# Antibody recognition of a MerR family regulator

The target was a MerR family transcriptional regulator from Lactobacillaceae.

Target sequence: MMNIAQVSEKFDITKETLRYWERSGLLPTIPRNESGYRDYGEYELNWIFFIQAMRKAGVSIEALVEFVELYRLKTDTRAAQKQLLVEQRDKLEQQKREIEKTLNYLNYKLDNFENHVLNYEIEKLHYKIDKKDQ

Starting antibody Fv, with each chain numbered sequentially: VH: EVQLVQSGAEVKKPGASVKVSCKASGYTFTDYAIHWVRQAPGQGLEWIGGILPLFGLTIYRRKFQGRVTMTADTSTSTVYMELSSLRSEDTAVYYCAREYEDALRYWGQGTLVTVSS VL: DVQVTQSPSSLSASVGDRVTITCRSSQSFTDGDGYSYFSWYLHKPGKAPQLLIYETSKRASGVPDRFSGSGSGTDFTLTISSLQPEDFATYYCMQLGYRTNTFGQGTKVEIK

Co-folded model of the target and the binder:
């Protein structure tokens, strides 16, 4: 069990940010101990880790707030939660494919840099560059 | 040290939009929420919403939901508040304020927005 | 929605008087880290609001000792122990809540 100061240090997130995340709906409500202080257990710490990981992966803040709201409901929302994660995974897979295409073009240009391989047609017709990555 | 400097006064027609800026300095911009508060003539203070520049995480008072948008530009350390579909009752002085220790500790100088038909 | 009712809406008092202003919130917020989501502000015409009290009872830097705050649960109080001429202003409380923040309606303090 950790207090807010220990969590702040562990995750390198200010206490002000942690409180704002809770007030804004990005974190679920944190339990209080008998003295009334925030008491972060393993479950709450895993939630903070999840938020950081999903933001690093590019998941939108709106999607994360919605995910937390589903968690707050008394009914079983696991199917809706799974569907949100599937949508984010599919977006990331599409982004990965786009990044791979760009990387392949850049590597081609670097491999042929000395010969100035980027010919007149490619430079004038950016559309053809995209098709050649196939 | 901590300073919040707002854009100048605006005059608008009903139905238009206004965008007020708040440039922050003297602290780590992304670590603290900035809130917007207004005061109409003869009225009290009214909280509009807030933004934490980290992730652009916003909360809006229900009354303004759908008409207000807050954004943050980390490259310029500037927060913007845009209020659309203006009405005469939106005439007010608009303040930005930075949160610290669960209070609005540091305040901008205010921006008068006048909406006249 | 959180409602914050501030009273009185105005008052007149003499220099040296003890002044008490109250706010009542429709919801109880207790921060277990020893923090409170409740604060008090002073506002004079032509100036930005000024923070007086944060965390229910802590004076902001530069605020004179005559200002004190107290309260718990839903009831919060600002006290000015000996009113000074520079204390004419409108006073506001504010509660930071879940996904909303709310000012009281204000209390105008007039001398005499």
């Amino acid at each position: 069990m950790m207090n807010i100061a220990q969590v702040s240090e562990k995750f390198d997130i200010t206490k002000e940010t942690l409180r704002y995340w809770e007030r804004s709906g990005l974190l679920p409500t944190i339990p209080r101990n008998e003295s009334g202080y925030r008491d972060y257990g393993e479950y709450e710490l895993n939630w903070i880790f999840f938020i950081q990981a999903m933001r690093k992966a590019g998941v939108s803040i709106e999607a994360l707030v919605e995910f937390v709201e589903l968690y707050r409901l008394k009914t079983d929302t696991r199917a809706a939660q799974k569907q949100l994660l599937v949508e984010q995974r599919d977006k990331l897979e599409q982004q990965k494919r786009e990044i791979e295409k760009t990387l392949n073009y850049l590597n081609y240009k670097l491999d042929n840099f000395e010969n100035h391989v980027l010919n007149y047609e490619i430079e004038k017709l950016h559309y053809k560059i995209d098709k050649k990555d196939q | 040290e901590v300073q919040l400097v707002q854009s100048g006064a605006e005059v608008k027609k009903p139905g238009a939009s206004v965008k007020v800026s708040c440039k922050a300095s003297g602290y780590t911009f992304t670590d603290y929420a900035i809130h917007w508060v207004r005061q109409a003539p003869g009225q009290g203070l009214e909280w509009i919403g807030g933004i934490l520049p980290l992730f652009g995480l916003t909360i809006y008072r229900r009354k303004f939901q759908g008409r207000v948008t807050m954004t943050a530009d980390t490259s310029t350390s500037t927060v913007y508040m845009e209020l659309s579909s203006l009405r005469s009752e939106d005439t007010a002085v608009y303040y930005c304020a930075r949160e610290y220790e669960d209070a609005l500790r540091y305040w901008g100088q205010g921006t008068l927005v006048t909406v006249s038909s | 929605d959180v409602q914050v009712t501030q009273s009185p809406s105005s008052l007149s008092a003499s220099v040296g008087d003890r002044v008490t202003i109250t706010c009542r919130s429709s919801q109880s917020f207790t921060d277990g880290d020893g923090y409170s989501y409740f604060s008090w502000y002073l506002h004079k015409p032509g100036k930005a609001p000024q923070l007086l009290i944060y965390e229910t009872s802590k004076r902001a830097s530069g605020v004179p000792d005559r200002f004190s705050g107290s309260g718990s649960g839903t009831d919060f109080t600002l006290t000015i122990s000996s009113l000074q001429p520079e204390d004419f202003a409108t006073y506001y409380c504010m509660q930071l809540g879940y996904r909303t923040n709310t000012f009281g309606q204000g209390t105008k303090v007039e001398i005499k």

All structures and binding outcomes described here were predicted by computation, and none was measured.

## Light Y98K

With light Y98K, the modelled complex appeared less stable than the starting design, which remained the running best. In CDR-L3, the tyrosine had rested against target R23, G25 and R72 and hydrogen-bonded to target E69 and R72. The mutant could not be placed reliably, but trading an aromatic ring for a positive charge beside two arginines probably cost packing and added repulsion.

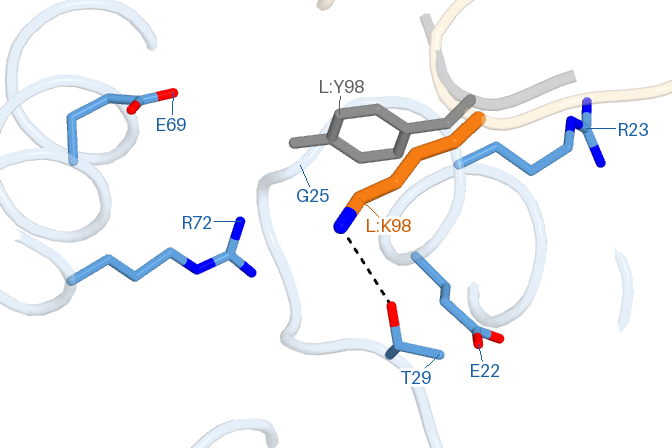
Light Y98K near target R23, G25, E69 and R72, with the old side chain in gray, the new in orange and target residues in blue. In every panel, a dashed line is a polar contact in that particular model; the discussion ignores those that don't recur across predictions.

## Heavy Y32R, L57M and I59L

Compared with the running best, the design carrying heavy Y32R, L57M and I59L showed a predicted loss of affinity and was set aside. Heavy Y32 had touched target E16. Heavy L57 and I59, in CDR-H2, had both lain against target Y20 and S24, with the leucine also reaching target L26 and I61. Reshaping this hydrophobic pair may have spoiled the fit, although no dependable structure emerged and no single mutation could be blamed.

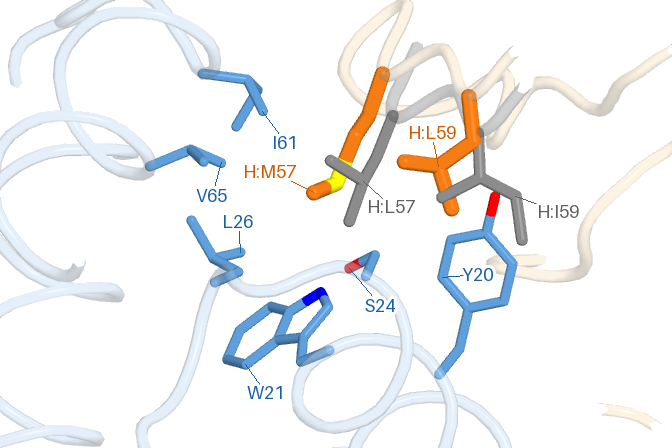
Heavy L57M and I59L beside target Y20, S24, L26 and I61.

## Heavy I59V, E99L and D102E

Given heavy I59V, E99L and D102E, binding was expected to diminish, and the running best stood. Both CDR-H3 acids had formed salt bridges with target R23, and heavy D102 had also paired with target R19. Leucine removed one of those charges, glutamate lengthened the other acid, and valine shortened a side chain lying on target Y20 and S24. Lost charge pairing was a plausible cause, but the mutations came together and the new geometry was uncertain.

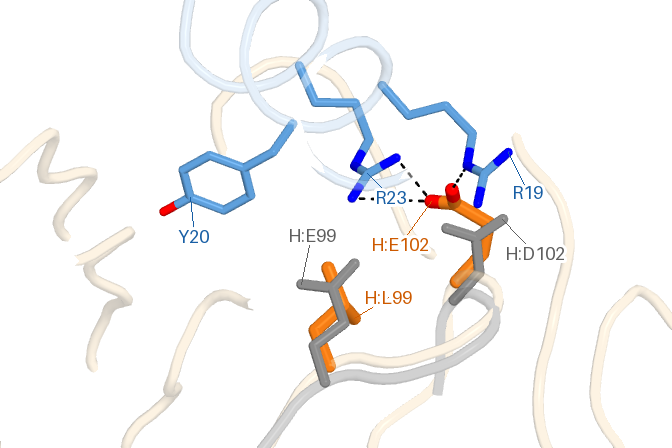
Heavy D102E and E99L with target R19, Y20 and R23.

## Heavy L52F

For heavy L52F, the computed verdict on binding was strongly unfavorable, and the mutation was dropped. The leucine, in CDR-H2, had packed against target Y20. Phenylalanine kept the position hydrophobic, yet gave no trustworthy binding arrangement. This suggested that size and shape mattered here as well as hydrophobicity.

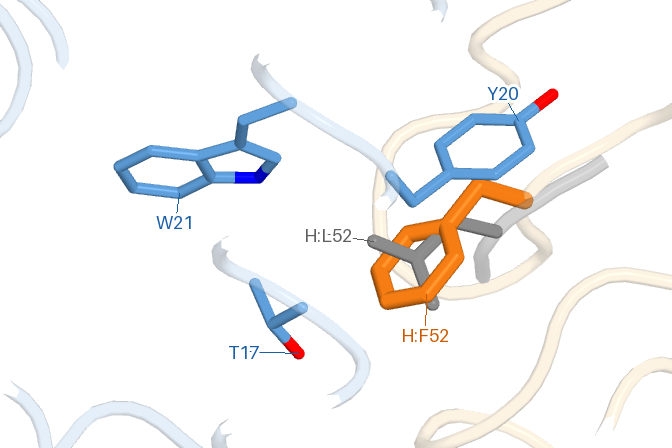
Heavy L52F beside target T17, Y20 and W21.

## Heavy L52Y

The prediction for heavy L52Y was severely impaired binding, so leucine stayed. Tyrosine offered a hydroxyl for hydrogen bonding, but it too put a rigid ring where a smaller, branched side chain had met target Y20. A poor steric fit was again a reasonable inference, though the bound structure was unresolved.

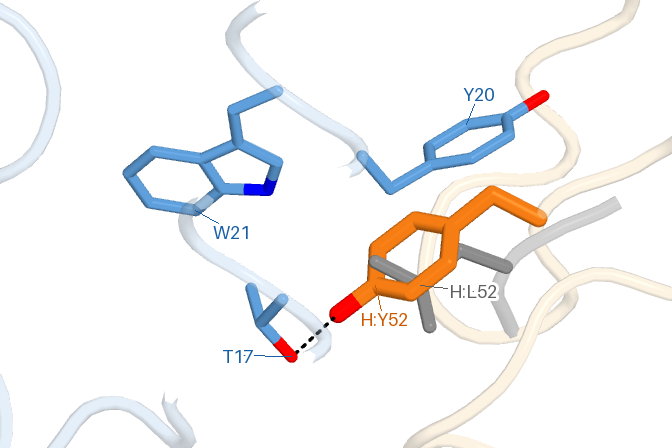
Heavy L52Y beside target T17, Y20 and W21.

## Heavy F55D

Carrying heavy F55D, the modelled complex appeared more stable, and this design became the running best. The CDR-H2 phenylalanine had leaned on target W21, R55 and I61. Aspartate kept the contact with target I61, gave up that with R55, and formed a hydrogen bond to W21.

Tryptophan presents an NH donor as well as a hydrophobic face, and supplying an acceptor apparently served better than covering it with another ring. The predicted gain came despite two losses elsewhere: a backbone hydrogen bond between heavy D31 and target T17, and the packing of light Y98 against target R23.

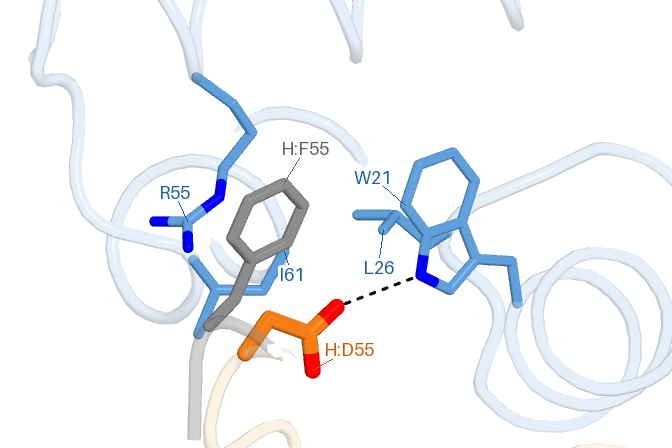
Heavy F55D among target W21, L26, R55 and I61.

## Heavy L52D

Against the new running best, the design with heavy L52D showed a large loss of predicted affinity and was discarded. In this background, the leucine had contacted both T17 and Y20 of the target. No credible placement was found for the mutant. Aspartate is close to leucine in size, so the likely penalty lay in losing nonpolar contact and pressing a charge against the target's ring.

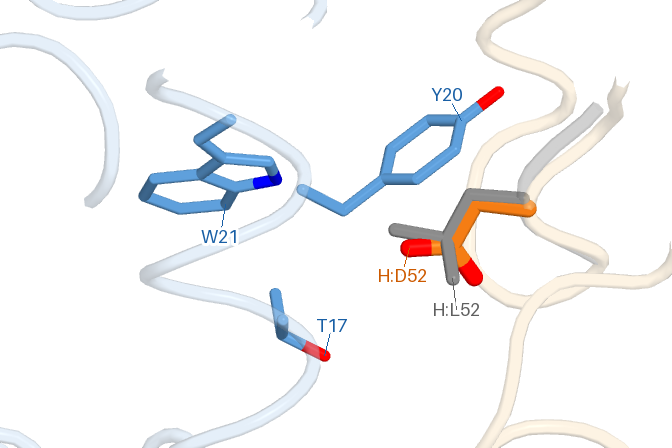
Heavy L52D with target T17, Y20 and W21.

## Heavy Y100F

With heavy Y100F, binding was expected to be essentially unaltered, and the mutation was not kept. Either ring at this CDR-H3 position only grazed target E16, so the hydroxyl seemed dispensable. A hydrogen bond appeared between light Y35 and target E22 without shifting the outcome.

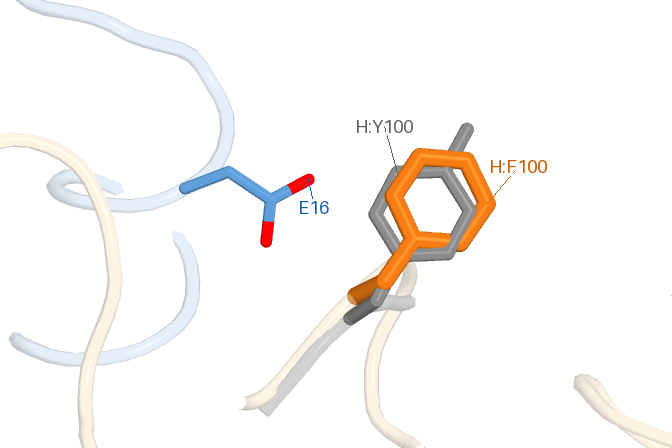
Heavy Y100F near target E16.

## Heavy L52W and D102W with light L96D

The predicted verdict on heavy L52W and D102W with light L96D was strongly unfavorable, and none was retained. Previously, heavy L52 had touched target T17 and Y20, heavy D102 had formed salt bridges with target R23 and R38, and light L96 had lain against target R23. The mutations introduced two bulky indoles, removed a paired acid and made a nonpolar contact charged. Any of these could have hurt, and the complex was too uncertain to tell them apart.

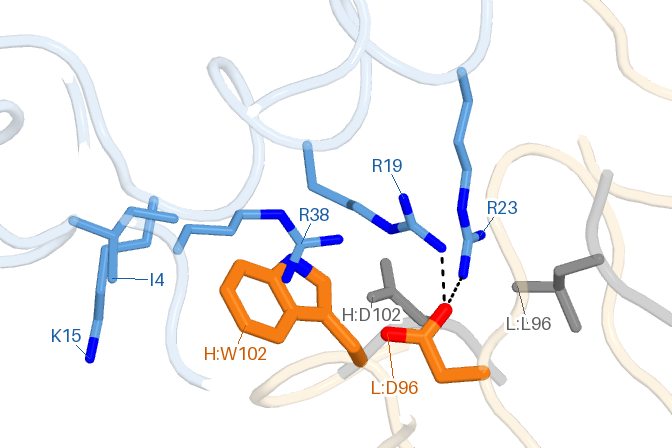
Heavy D102W and light L96D with target R19, R23 and R38.

## Light Y35E

Modelling light Y35E returned roughly unchanged binding, leaving the running best in place. The CDR-L1 tyrosine had rested on target E22 and R23, whereas glutamate found no lasting partner. A backbone hydrogen bond between heavy E101 and target E16 also disappeared. The contacts did not explain why these losses were tolerated.

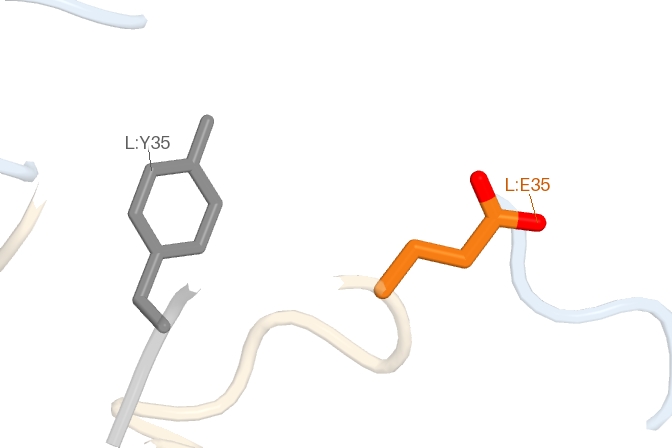
Light Y35E, with the old binder overlaid on the new pose and no target residue near enough to draw.

## Heavy T58N with light Y35I and R99S

Bearing heavy T58N with light Y35I and R99S, the computed complex appeared far less stable, and the design was rejected. Heavy T58 had only brushed target Y20, while light Y35 had met target E22 and R23. Light R99, in CDR-L3, had packed against target S24, G25 and E69, formed a salt bridge with that glutamate, and shared a main-chain hydrogen bond with target R23.

Serine lacks the reach and charge of arginine, making it a natural suspect. Without a single mutant or a reliable structure, however, its share of the loss remained unknown.

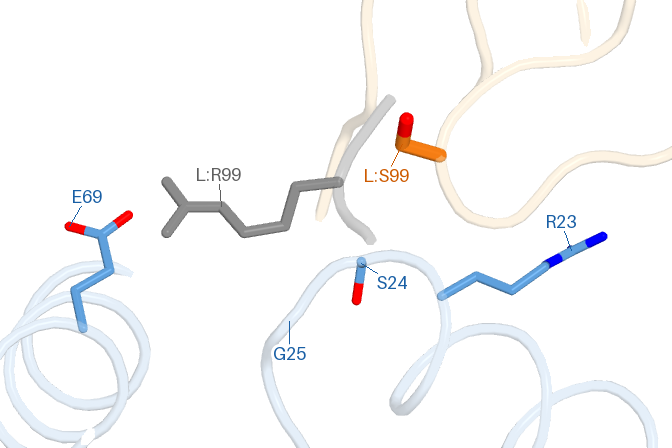
Light R99S beside target R23, S24, G25 and E69.

## Heavy G50M

Relative to the running best, heavy G50M brought a steep fall in predicted affinity and was not adopted. This CDR-H2 glycine had hydrogen-bonded through its backbone to target Y20. The mutant had no well-defined binding mode, but a long side chain may have taken up space that the target's tyrosine needed.

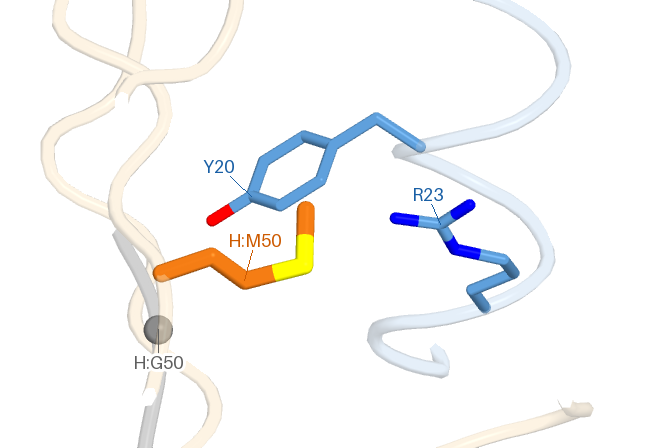
Heavy G50M near target Y20 and R23.

## Heavy Y32H, Y100Q and D102E

Given heavy Y32H, Y100Q and D102E, binding was expected to improve, and all three joined heavy F55D in the running best. Histidine preserved the CDR-H1 contact with target E16, while glutamine, like its predecessor, hardly reached that residue. Heavy E102 kept the salt bridges to target R23 and R38 and added packing against target R19.

The extra methylene may have helped the acid settle among these arginines. Still, the credit belonged to the set: heavy D102E was never tested alone, and it had also appeared in the poorer design containing heavy I59V and E99L.

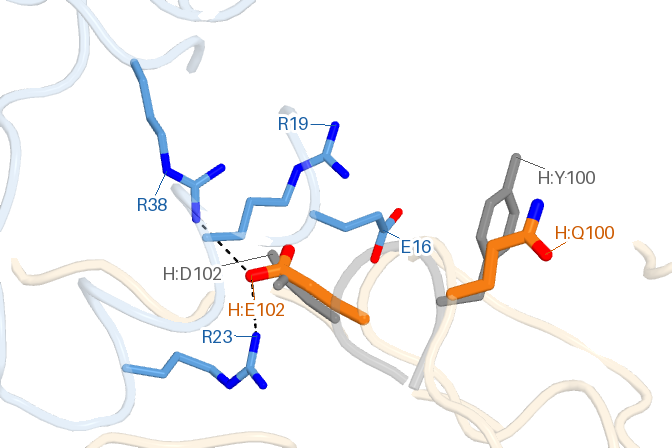
Heavy D102E and Y100Q with target E16, R19, R23 and R38.

## Light L96M

For light L96M, the computed binding verdict was favorable, and the mutation was carried forward. Both side chains at this CDR-L3 position packed against target R23. With methionine present, heavy E102 also packed against that arginine, and light D33 gained a backbone hydrogen bond to target T29. The longer, more flexible side chain may have let neighboring loops adjust while preserving a nonpolar contact.

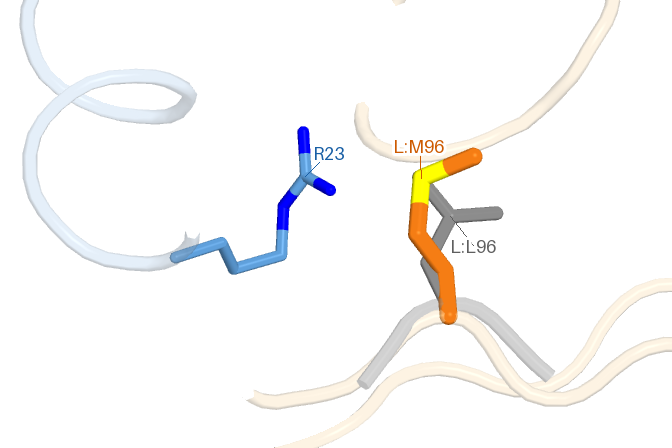
Light L96M beside target R23.

## Heavy Y32H, F55D, Y100Q and D102E with light L96M

The best design overall combined these five mutations. It ranked far above the start in predicted binding, and its interface was modelled with moderate confidence.

Final sequence: VH: EVQLVQSGAEVKKPGASVKVSCKASGYTFTDHAIHWVRQAPGQGLEWIGGILPLDGLTIYRRKFQGRVTMTADTSTSTVYMELSSLRSEDTAVYYCAREQEEALRYWGQGTLVTVSS VL: DVQVTQSPSSLSASVGDRVTITCRSSQSFTDGDGYSYFSWYLHKPGKAPQLLIYETSKRASGVPDRFSGSGSGTDFTLTISSLQPEDFATYYCMQMGYRTNTFGQGTKVEIK

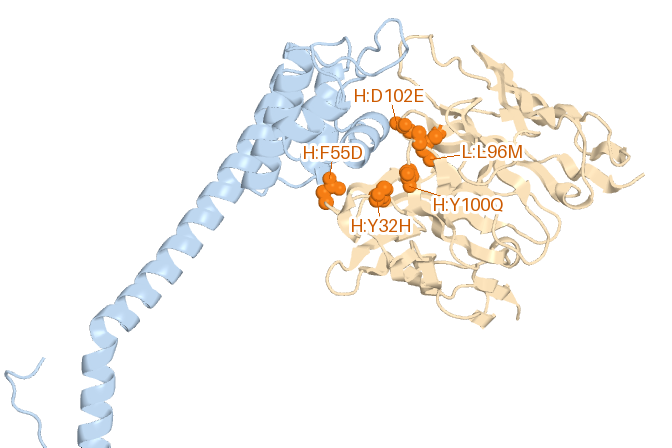
The whole final complex, with the target in pale blue, the binder in pale orange and side chains differing from the start as orange spheres.

## What the predictions favored

Around target Y20, the predictions favored a small or aliphatic lining: heavy A33, G50, L52, L57 and I59. Nearby, they preferred a hydrogen-bond acceptor for target W21, supplied by aspartate at heavy 55.

Around target R23, they favored acids at heavy 99 and 102, together with a flexible nonpolar methionine at light 96. The better designs also kept aromatic light Y98 against target G25 and R72, and basic light R99 paired with target E69. Heavy 100 and light 35 tolerated the single mutations tried.

The clearest changes to avoid were an aromatic ring or an acid at heavy 52, bulk at heavy 50, and lysine at light 98. Removing the charge at heavy 99, heavy 102 or light 99 also looked risky, although that evidence came only from combined mutations.